Client: What chemical problem does this site on the cyanobacterial translation initiation factor pose?

Consultant: It mixes long, positively charged side chains with a glycine-rich stretch of exposed backbone. A binder has to accommodate both the charges and those bare peptide groups. Every structure and outcome we discuss is computed, and none comes from measurement.

Client: The target sequence is: MTKNRVVYREFGAPDEDDQTQNEVELPPHQQNVRIQVTRRGRGGKTVTEVTGFQTTTEVLAKLTKQLKNQCGAGGTAKEQAIEIQGDCSQKILQFLVGLGYKAKISGK

The starting minibinder is: SRELEKEMLKEEVEEFVEYVKKGDLDKAQSHLDSAIDYIEDLLGVKGEVDKLLQSMMKEVKKDPSKAEKLIKVLKAFEKLAQ

Modelled complex:
Amino acid sequence: MTKNRVVYREFGAPDEDDQTQNEVELPPHQQNVRIQVTRRGRGGKTVTEVTGFQTTTEVLAKLTKQLKNQCGAGGTAKEQAIEIQGDCSQKILQFLVGLGYKAKISGK
Amino acid sequence: SRELEKEMLKEEVEEFVEYVKKGDLDKAQSHLDSAIDYIEDLLGVKGEVDKLLQSMMKEVKKDPSKAEKLIKVLKAFEKLAQ
Repeated sequence: MTKNRVVYREFGAPDEDDQTQNEVELPPHQQNVRIQVTRRGRGGKTVTEVTGFQTTTEVLAKLTKQLKNQCGAGGTAKEQAIEIQGDCSQKILQFLVGLGYKAKISGK
Repeated sequence: SRELEKEMLKEEVEEFVEYVKKGDLDKAQSHLDSAIDYIEDLLGVKGEVDKLLQSMMKEVKKDPSKAEKLIKVLKAFEKLAQ
């Protein structure tokens, strides 16, 4: 069985359905995540951009909430990316590596 | 997705209100910034909401009694973005 969520079967009505059209989700260690502090926020404000995810929108939203909590800051979920207000690169790195991501901080 | 952005916006607005009421205006500012990001993306505008809400936030920092008006305006934009 493959794909989104475990499928099961019971005799009498075998269920071979893989879940239909699901977003891609790779294991964390296969995701090369980059963390970059930039001044591309509105009005030149500092934001920490986290890019390179290959996961579902649900997982990304959960990660965004977790990173916001780690940093004590606002955050925005984007397409396979997360923006956290301010410079939070070290806390984000530590958190993501702890979850198994191949995370690295990029210089500006 | 738009639906994810709408949910995340709701959360940023809730966090903003919470920190304003606690008097932690630095954290409130942080959540306001992210709420504005979502609102402008959802409404397809560029800077108009930011200019208004940042001006109002500056007034709240000088006079916290103005916080309720900012909260009402922010929630109106959130509702419009839904």

The first variant is H31K+S34N, in binder helix 2. H31 rests on target A73 and G74, while S34 lies against G74 and G75 and hydrogen-bonds to the G75 backbone and Q85. What happens?

Consultant: It is expected to be a much weaker binder, with no reliable placement on the target. Larger asparagine may crowd the glycines, though lysine could share the blame.

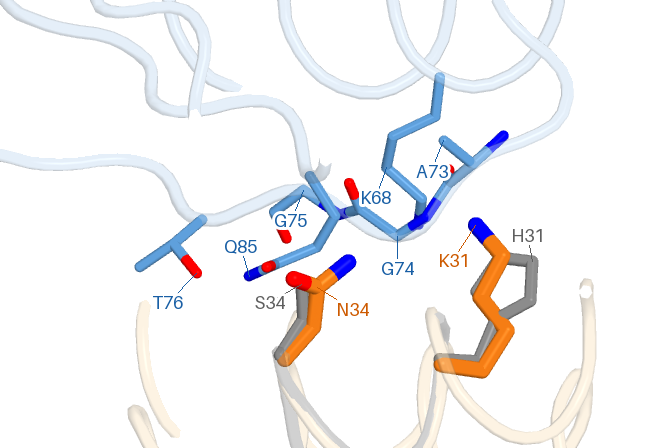
H31K+S34N overlaid on the earlier pose near target A73, G74 and G75, with old side chains gray, new ones orange and target residues blue. Each close-up shows one of several predicted models, with close polar atoms joined by dashes; the text counts only contacts that most of the models share.

Client: What about E11K+S30T? Binder E11 forms a salt bridge with target K65, and S30 touches A73 and hydrogen-bonds to the G74 backbone.

Consultant: Expect a far weaker binder, again without a dependable pose. Lysine facing lysine could repel, and threonine's extra methyl might fit poorly, but the effects cannot be separated.

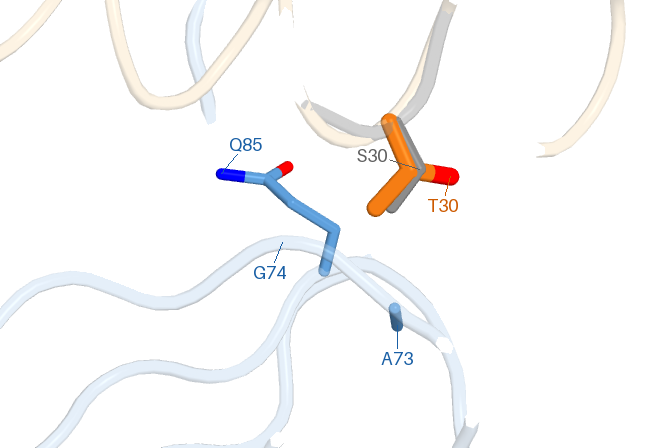
S30T overlaid on the earlier pose beside target A73, G74 and Q85.

Client: L4, in binder helix 1, leans on target T57. How does L4I fare?

Consultant: This one is expected to be a stronger binder and becomes the working design. Isoleucine still meets T57, while binder D33 loses its salt bridge to target R42. Earlier branching may suit the surface, but the contacts do not explain the gain.

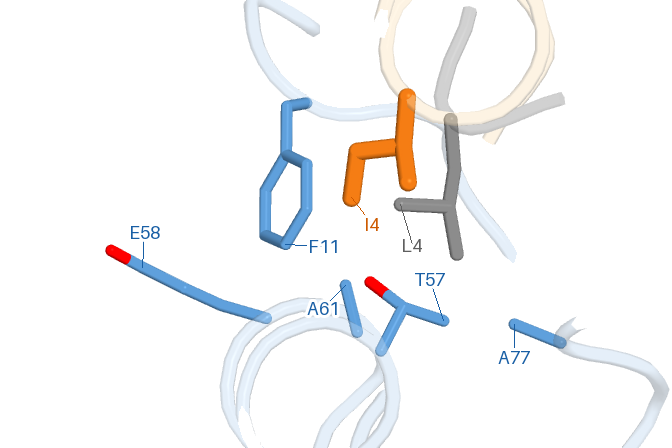
L4I with target T57, E58 and A61.

Client: And I36W, where the binder's isoleucine lies against target R42?

Consultant: Predicted binding is about the same, so I36 stays. Tryptophan also rests on R42, and binder I4 picks up target E58. There seems to be room for a ring, but no reward.

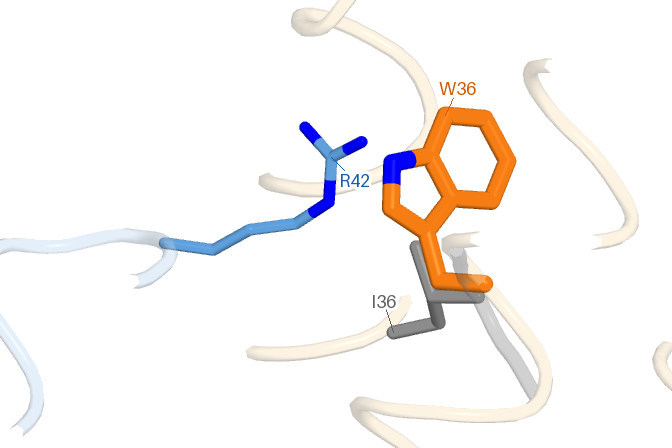
I36W beside target R42.

Client: Next is E3D+H31R+E40K. Binder E3 has no lasting contact, H31 covers target A73 and G74, and E40 pairs with R42.

Consultant: A much weaker binder is expected. R31 keeps A73 and hydrogen-bonds to the target's G72 backbone, but leaves G74; D3 and K40 make no stable contact. Binder E12, I36 and D37 also lose contacts. Adding positive charge near a positive site plausibly hurts.

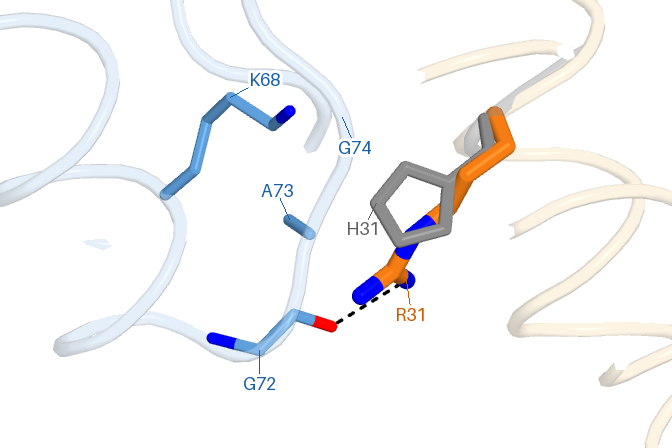
H31R with target G72, A73 and G74.

Client: What of E5K+D33Y+S34A? Binder E5 makes no regular contact, D33 pairs with target K45 and touches Q85, and S34 hydrogen-bonds to G75 and Q85.

Consultant: Together they are expected to give a stronger binder, and all three enter the working design. Y33 lies against target R42 and Q85, with a backbone hydrogen bond to R42. A34 sits on G74 and G75 without serine's hydrogen bonds, and K5 stays clear. Close packing may outweigh the lost polar contacts, though no single replacement can be credited.

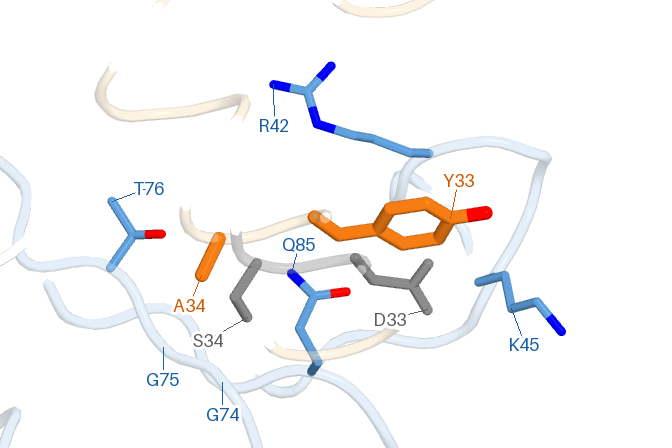
D33Y+S34A with target R42, K45, G74, G75 and Q85.

Client: Consider M8S+E12Q+A34I. Binder M8 contacts target A61, T64 and A77; E12 lies along K68, pairs with its charge and hydrogen-bonds to the G75 backbone; A34 touches the glycines.

Consultant: The variant is expected to be a far weaker binder and finds no convincing pose. Lost nonpolar surface, lost charge and added bulk could each contribute.

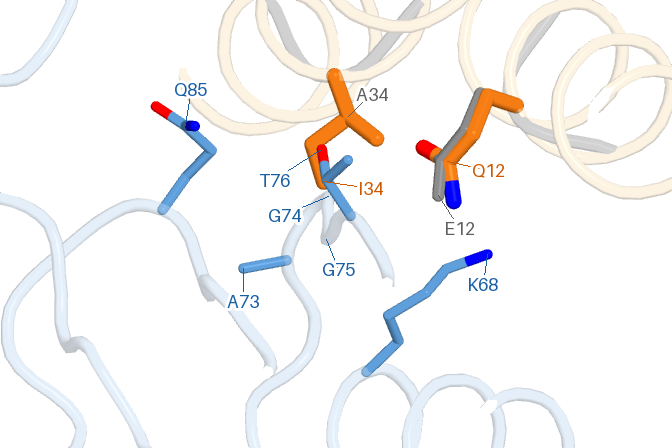
E12Q+A34I overlaid on the earlier pose near target K68, G74 and G75.

Client: And S30Y+Y33N? Binder S30 touches target A73 and Q85 and hydrogen-bonds to G74, while Y33 covers R42 and Q85.

Consultant: Here too the expectation is a much weaker binder, with its position unresolved. Tyrosine may be too large at 30, and asparagine offers less surface at 33.

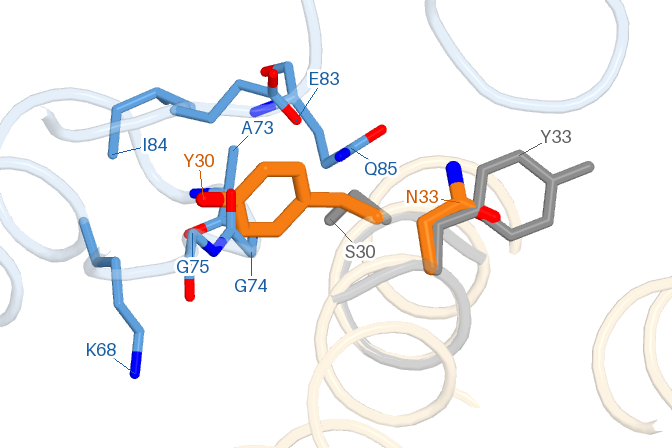
S30Y+Y33N overlaid on the earlier pose near target A73, G74 and Q85.

Client: How about R2A+M8V+E40Q? Binder R2 has no persistent contact, M8 spans target A61, T64 and A77, and E40 only grazes R42.

Consultant: That is expected to be a far weaker binder, with no trustworthy pose. I suspect valine lacks methionine's reach, since the other positions contribute little contact, but this does not isolate it.

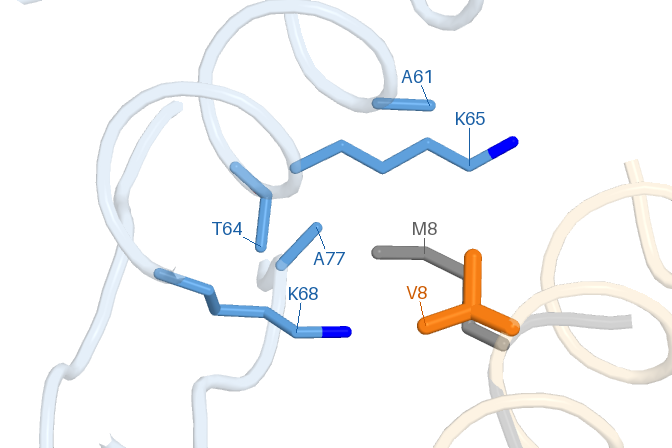
M8V with target A61, T64, K65 and A77.

Client: What does E12D do alone? The binder's glutamate meets target K68 and the G75 backbone.

Consultant: One methylene fewer is expected to make a much weaker binder. Aspartate retains the K68 salt bridge but loses the packing against it and the G75 hydrogen bond. Charge alone appears insufficient.

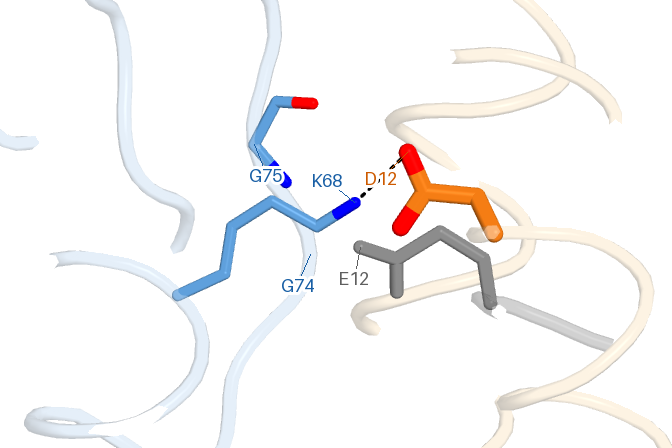
E12D with target K68, G74 and G75.

Client: R2L+K5P alters two residues early in binder helix 1, neither in steady contact with the target. What follows?

Consultant: No real change in binding is expected, and neither is kept. Both remain off the interface, and proline is probably tolerated so near the helix's start.

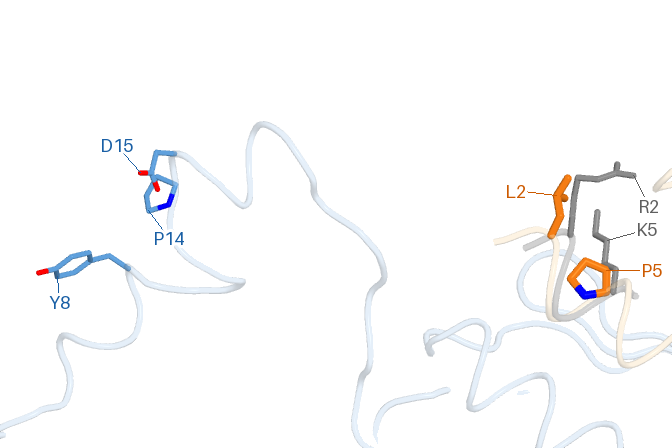
R2L+K5P with target Y8, P14 and D15.

Client: In binder helix 3, D50 and Q54 both touch target R42, D50 through a salt bridge. What about D50T+Q54W?

Consultant: The pair is expected to yield a weaker binder. T50 touches and hydrogen-bonds to R42, while W54 contacts target G43 instead. Binder E40 gains a salt bridge to R42, but Y33 loses its backbone bond there. The arginine may prefer its earlier partners.

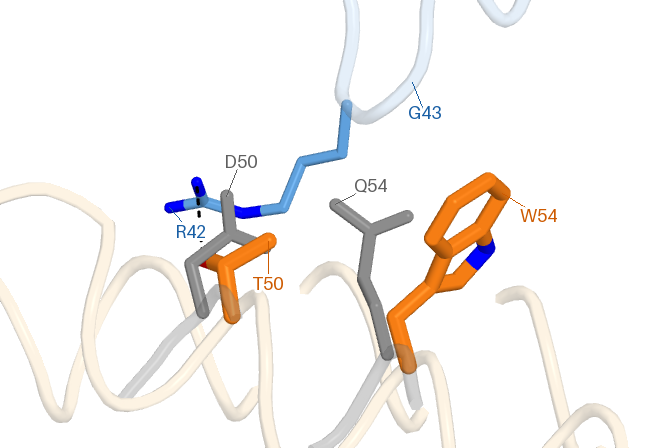
D50T+Q54W with target R42 and G43.

Client: And E12Q by itself, at the binder glutamate that engages target K68 and G75?

Consultant: It is expected to be a much weaker binder. Glutamine still lies along K68, but the salt bridge and G75 hydrogen bond disappear. Taken with E12D, this suggests the position needs both length and negative charge.

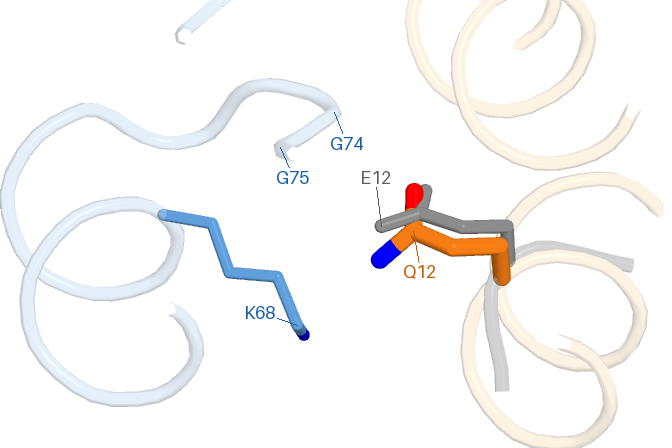
E12Q with target K68, G74 and G75.

Client: Binder E15 also forms a salt bridge with target K68. How does E15R turn out?

Consultant: It is expected to be neither a stronger nor a weaker binder, so E15 remains. Arginine makes no lasting contact. This second bridge seems dispensable, perhaps because binder E12 already serves K68.

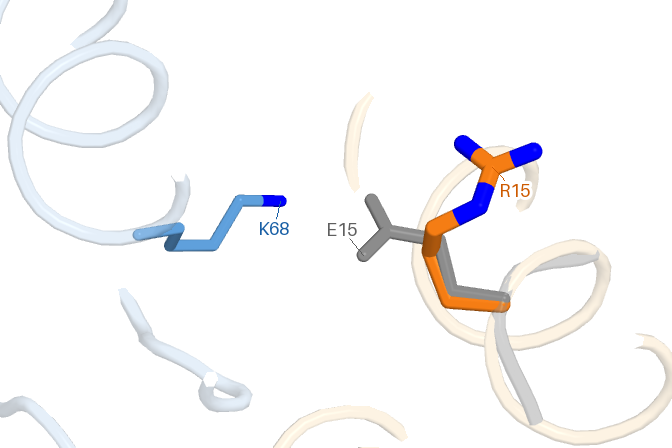
E15R near target K68.

Client: What about Q29E, where the binder's glutamine just brushes target K45?

Consultant: Expected binding is essentially unchanged, and Q29 stays. Glutamate does form a salt bridge with K45, but such a pair may barely repay the cost of shedding water.

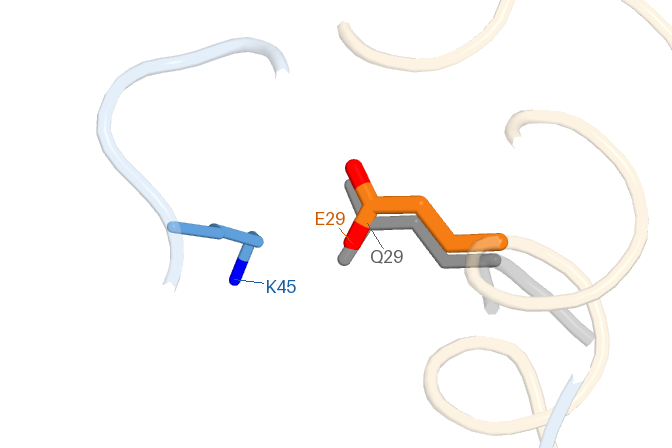
Q29E beside target K45.

Client: Next, S1T+Y38E. Binder S1 skims target T57, while Y38 rests on T76 and hydrogen-bonds to the A77 backbone.

Consultant: A far weaker binder is the expectation. T1 only brushes target D17 and T57. E38 still touches T76 but loses the A77 bond, and binder S30 and D37 each lose a contact. Removing tyrosine's ring and hydroxyl is the likelier cause, though it is not isolated.

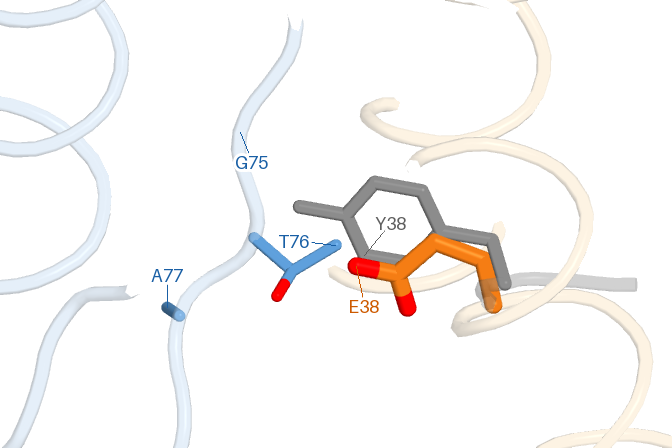
Y38E with target G75, T76 and A77.

Client: And A34N alone, where the binder's alanine sits on target G74 and G75?

Consultant: This is expected to be a much weaker binder, with no credible pose. Serine and alanine both fit here, whereas every variant with asparagine or isoleucine loses its placement, so space probably sets the limit.

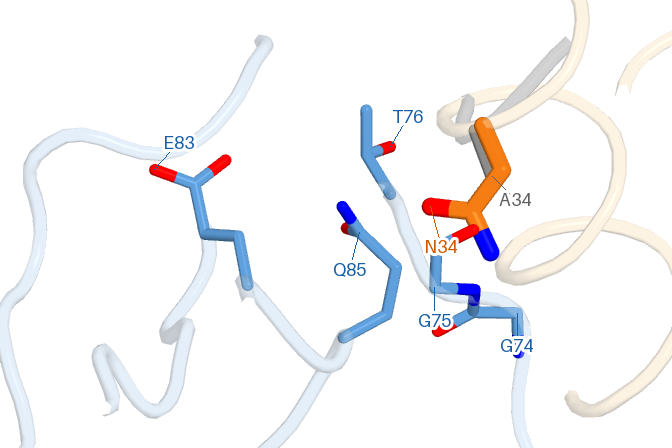
A34N overlaid on the earlier pose near target G74, G75 and T76.

Client: What of K27N+Y33D+Q54D? Binder K27 grazes target G72, Y33 covers R42 and Q85, and Q54 touches R42.

Consultant: These are expected to produce a far weaker binder. N27 still grazes G72, and new salt bridges appear: D33 to target R42 and K45, D54 to K45. However, binder S30 loses its packing on A73 and Q85, and D37 its hydrogen bond to T76. Extra charge pairs apparently cannot offset a poorer fit.

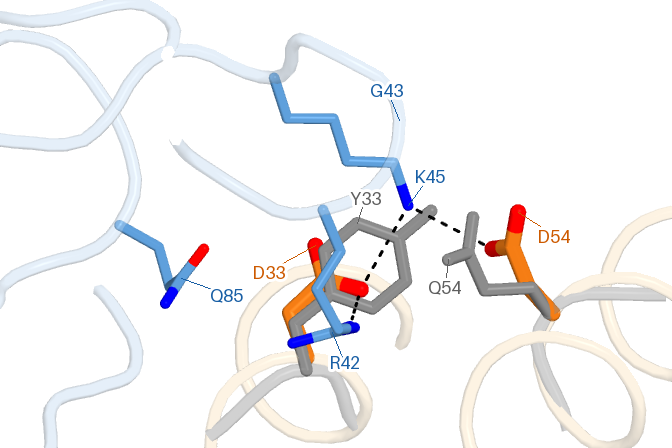
Y33D+Q54D with target R42, K45 and Q85.

Client: Then D37P+L74I. Binder D37 pairs with target R42, touches and hydrogen-bonds to T76, and sits near negatively charged E83. L74, in helix 4, has no steady contact.

Consultant: The variant is expected to be a stronger binder, and both replacements join the working design. P37 nestles against target R42 and T76, binder A34 gains a backbone hydrogen bond to T76, and I74 stays off the interface. The E12 and Y33 hydrogen bonds go, as does S30's contact with target A73. Relieving repulsion from E83 and adding a compact nonpolar ring may help, although L74I could contribute.

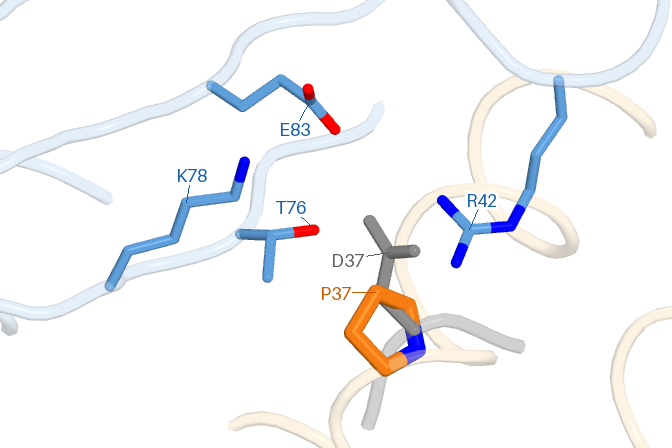
D37P with target R42, T76 and E83.

Client: Which design comes out best overall?

Consultant: The one carrying L4I+E5K+D33Y+S34A+D37P+L74I, expected to be a much stronger binder than the start, with a confidently modelled interface.

Its sequence is: SREIKKEMLKEEVEEFVEYVKKGDLDKAQSHLYAAIPYIEDLLGVKGEVDKLLQSMMKEVKKDPSKAEKLIKVIKAFEKLAQ

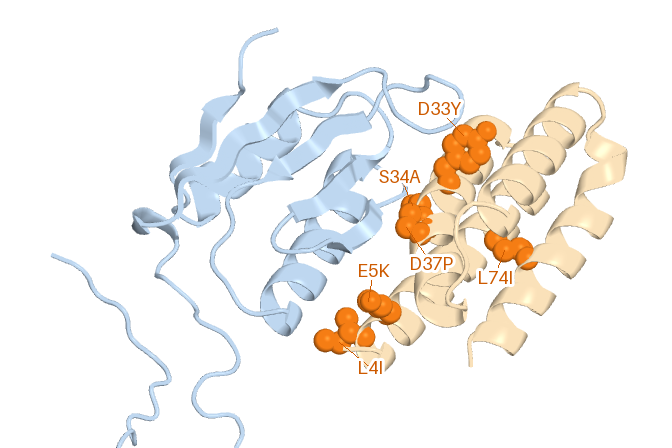
The final complex, with target pale blue, binder pale orange and side chains that differ from the start as orange spheres.

Client: So what does this target want from a binder?

Consultant: In helix 1, the predictions favor isoleucine at 4 against target T57 and, most clearly, glutamate at 12 against K68. They also support keeping M8 and E11 by target T64 and K65, though only from combined replacements.

In helix 2, they favor a very small residue at 34 over target G74 and G75. With less certainty, they favor S30 and H31 beside that stretch, and Y38 reaching the target's A77 backbone. Around target R42, the preferred arrangement is packing from binder Y33, I36, P37 and Q54, with D50 supplying a negative charge.

They argue against bulk at 34, shortening or neutralizing E12, and probably positive charge at 11, 31 or 40. Despite the target's many basic residues, extra salt bridges bring no predicted gain by themselves; close fit appears to matter more.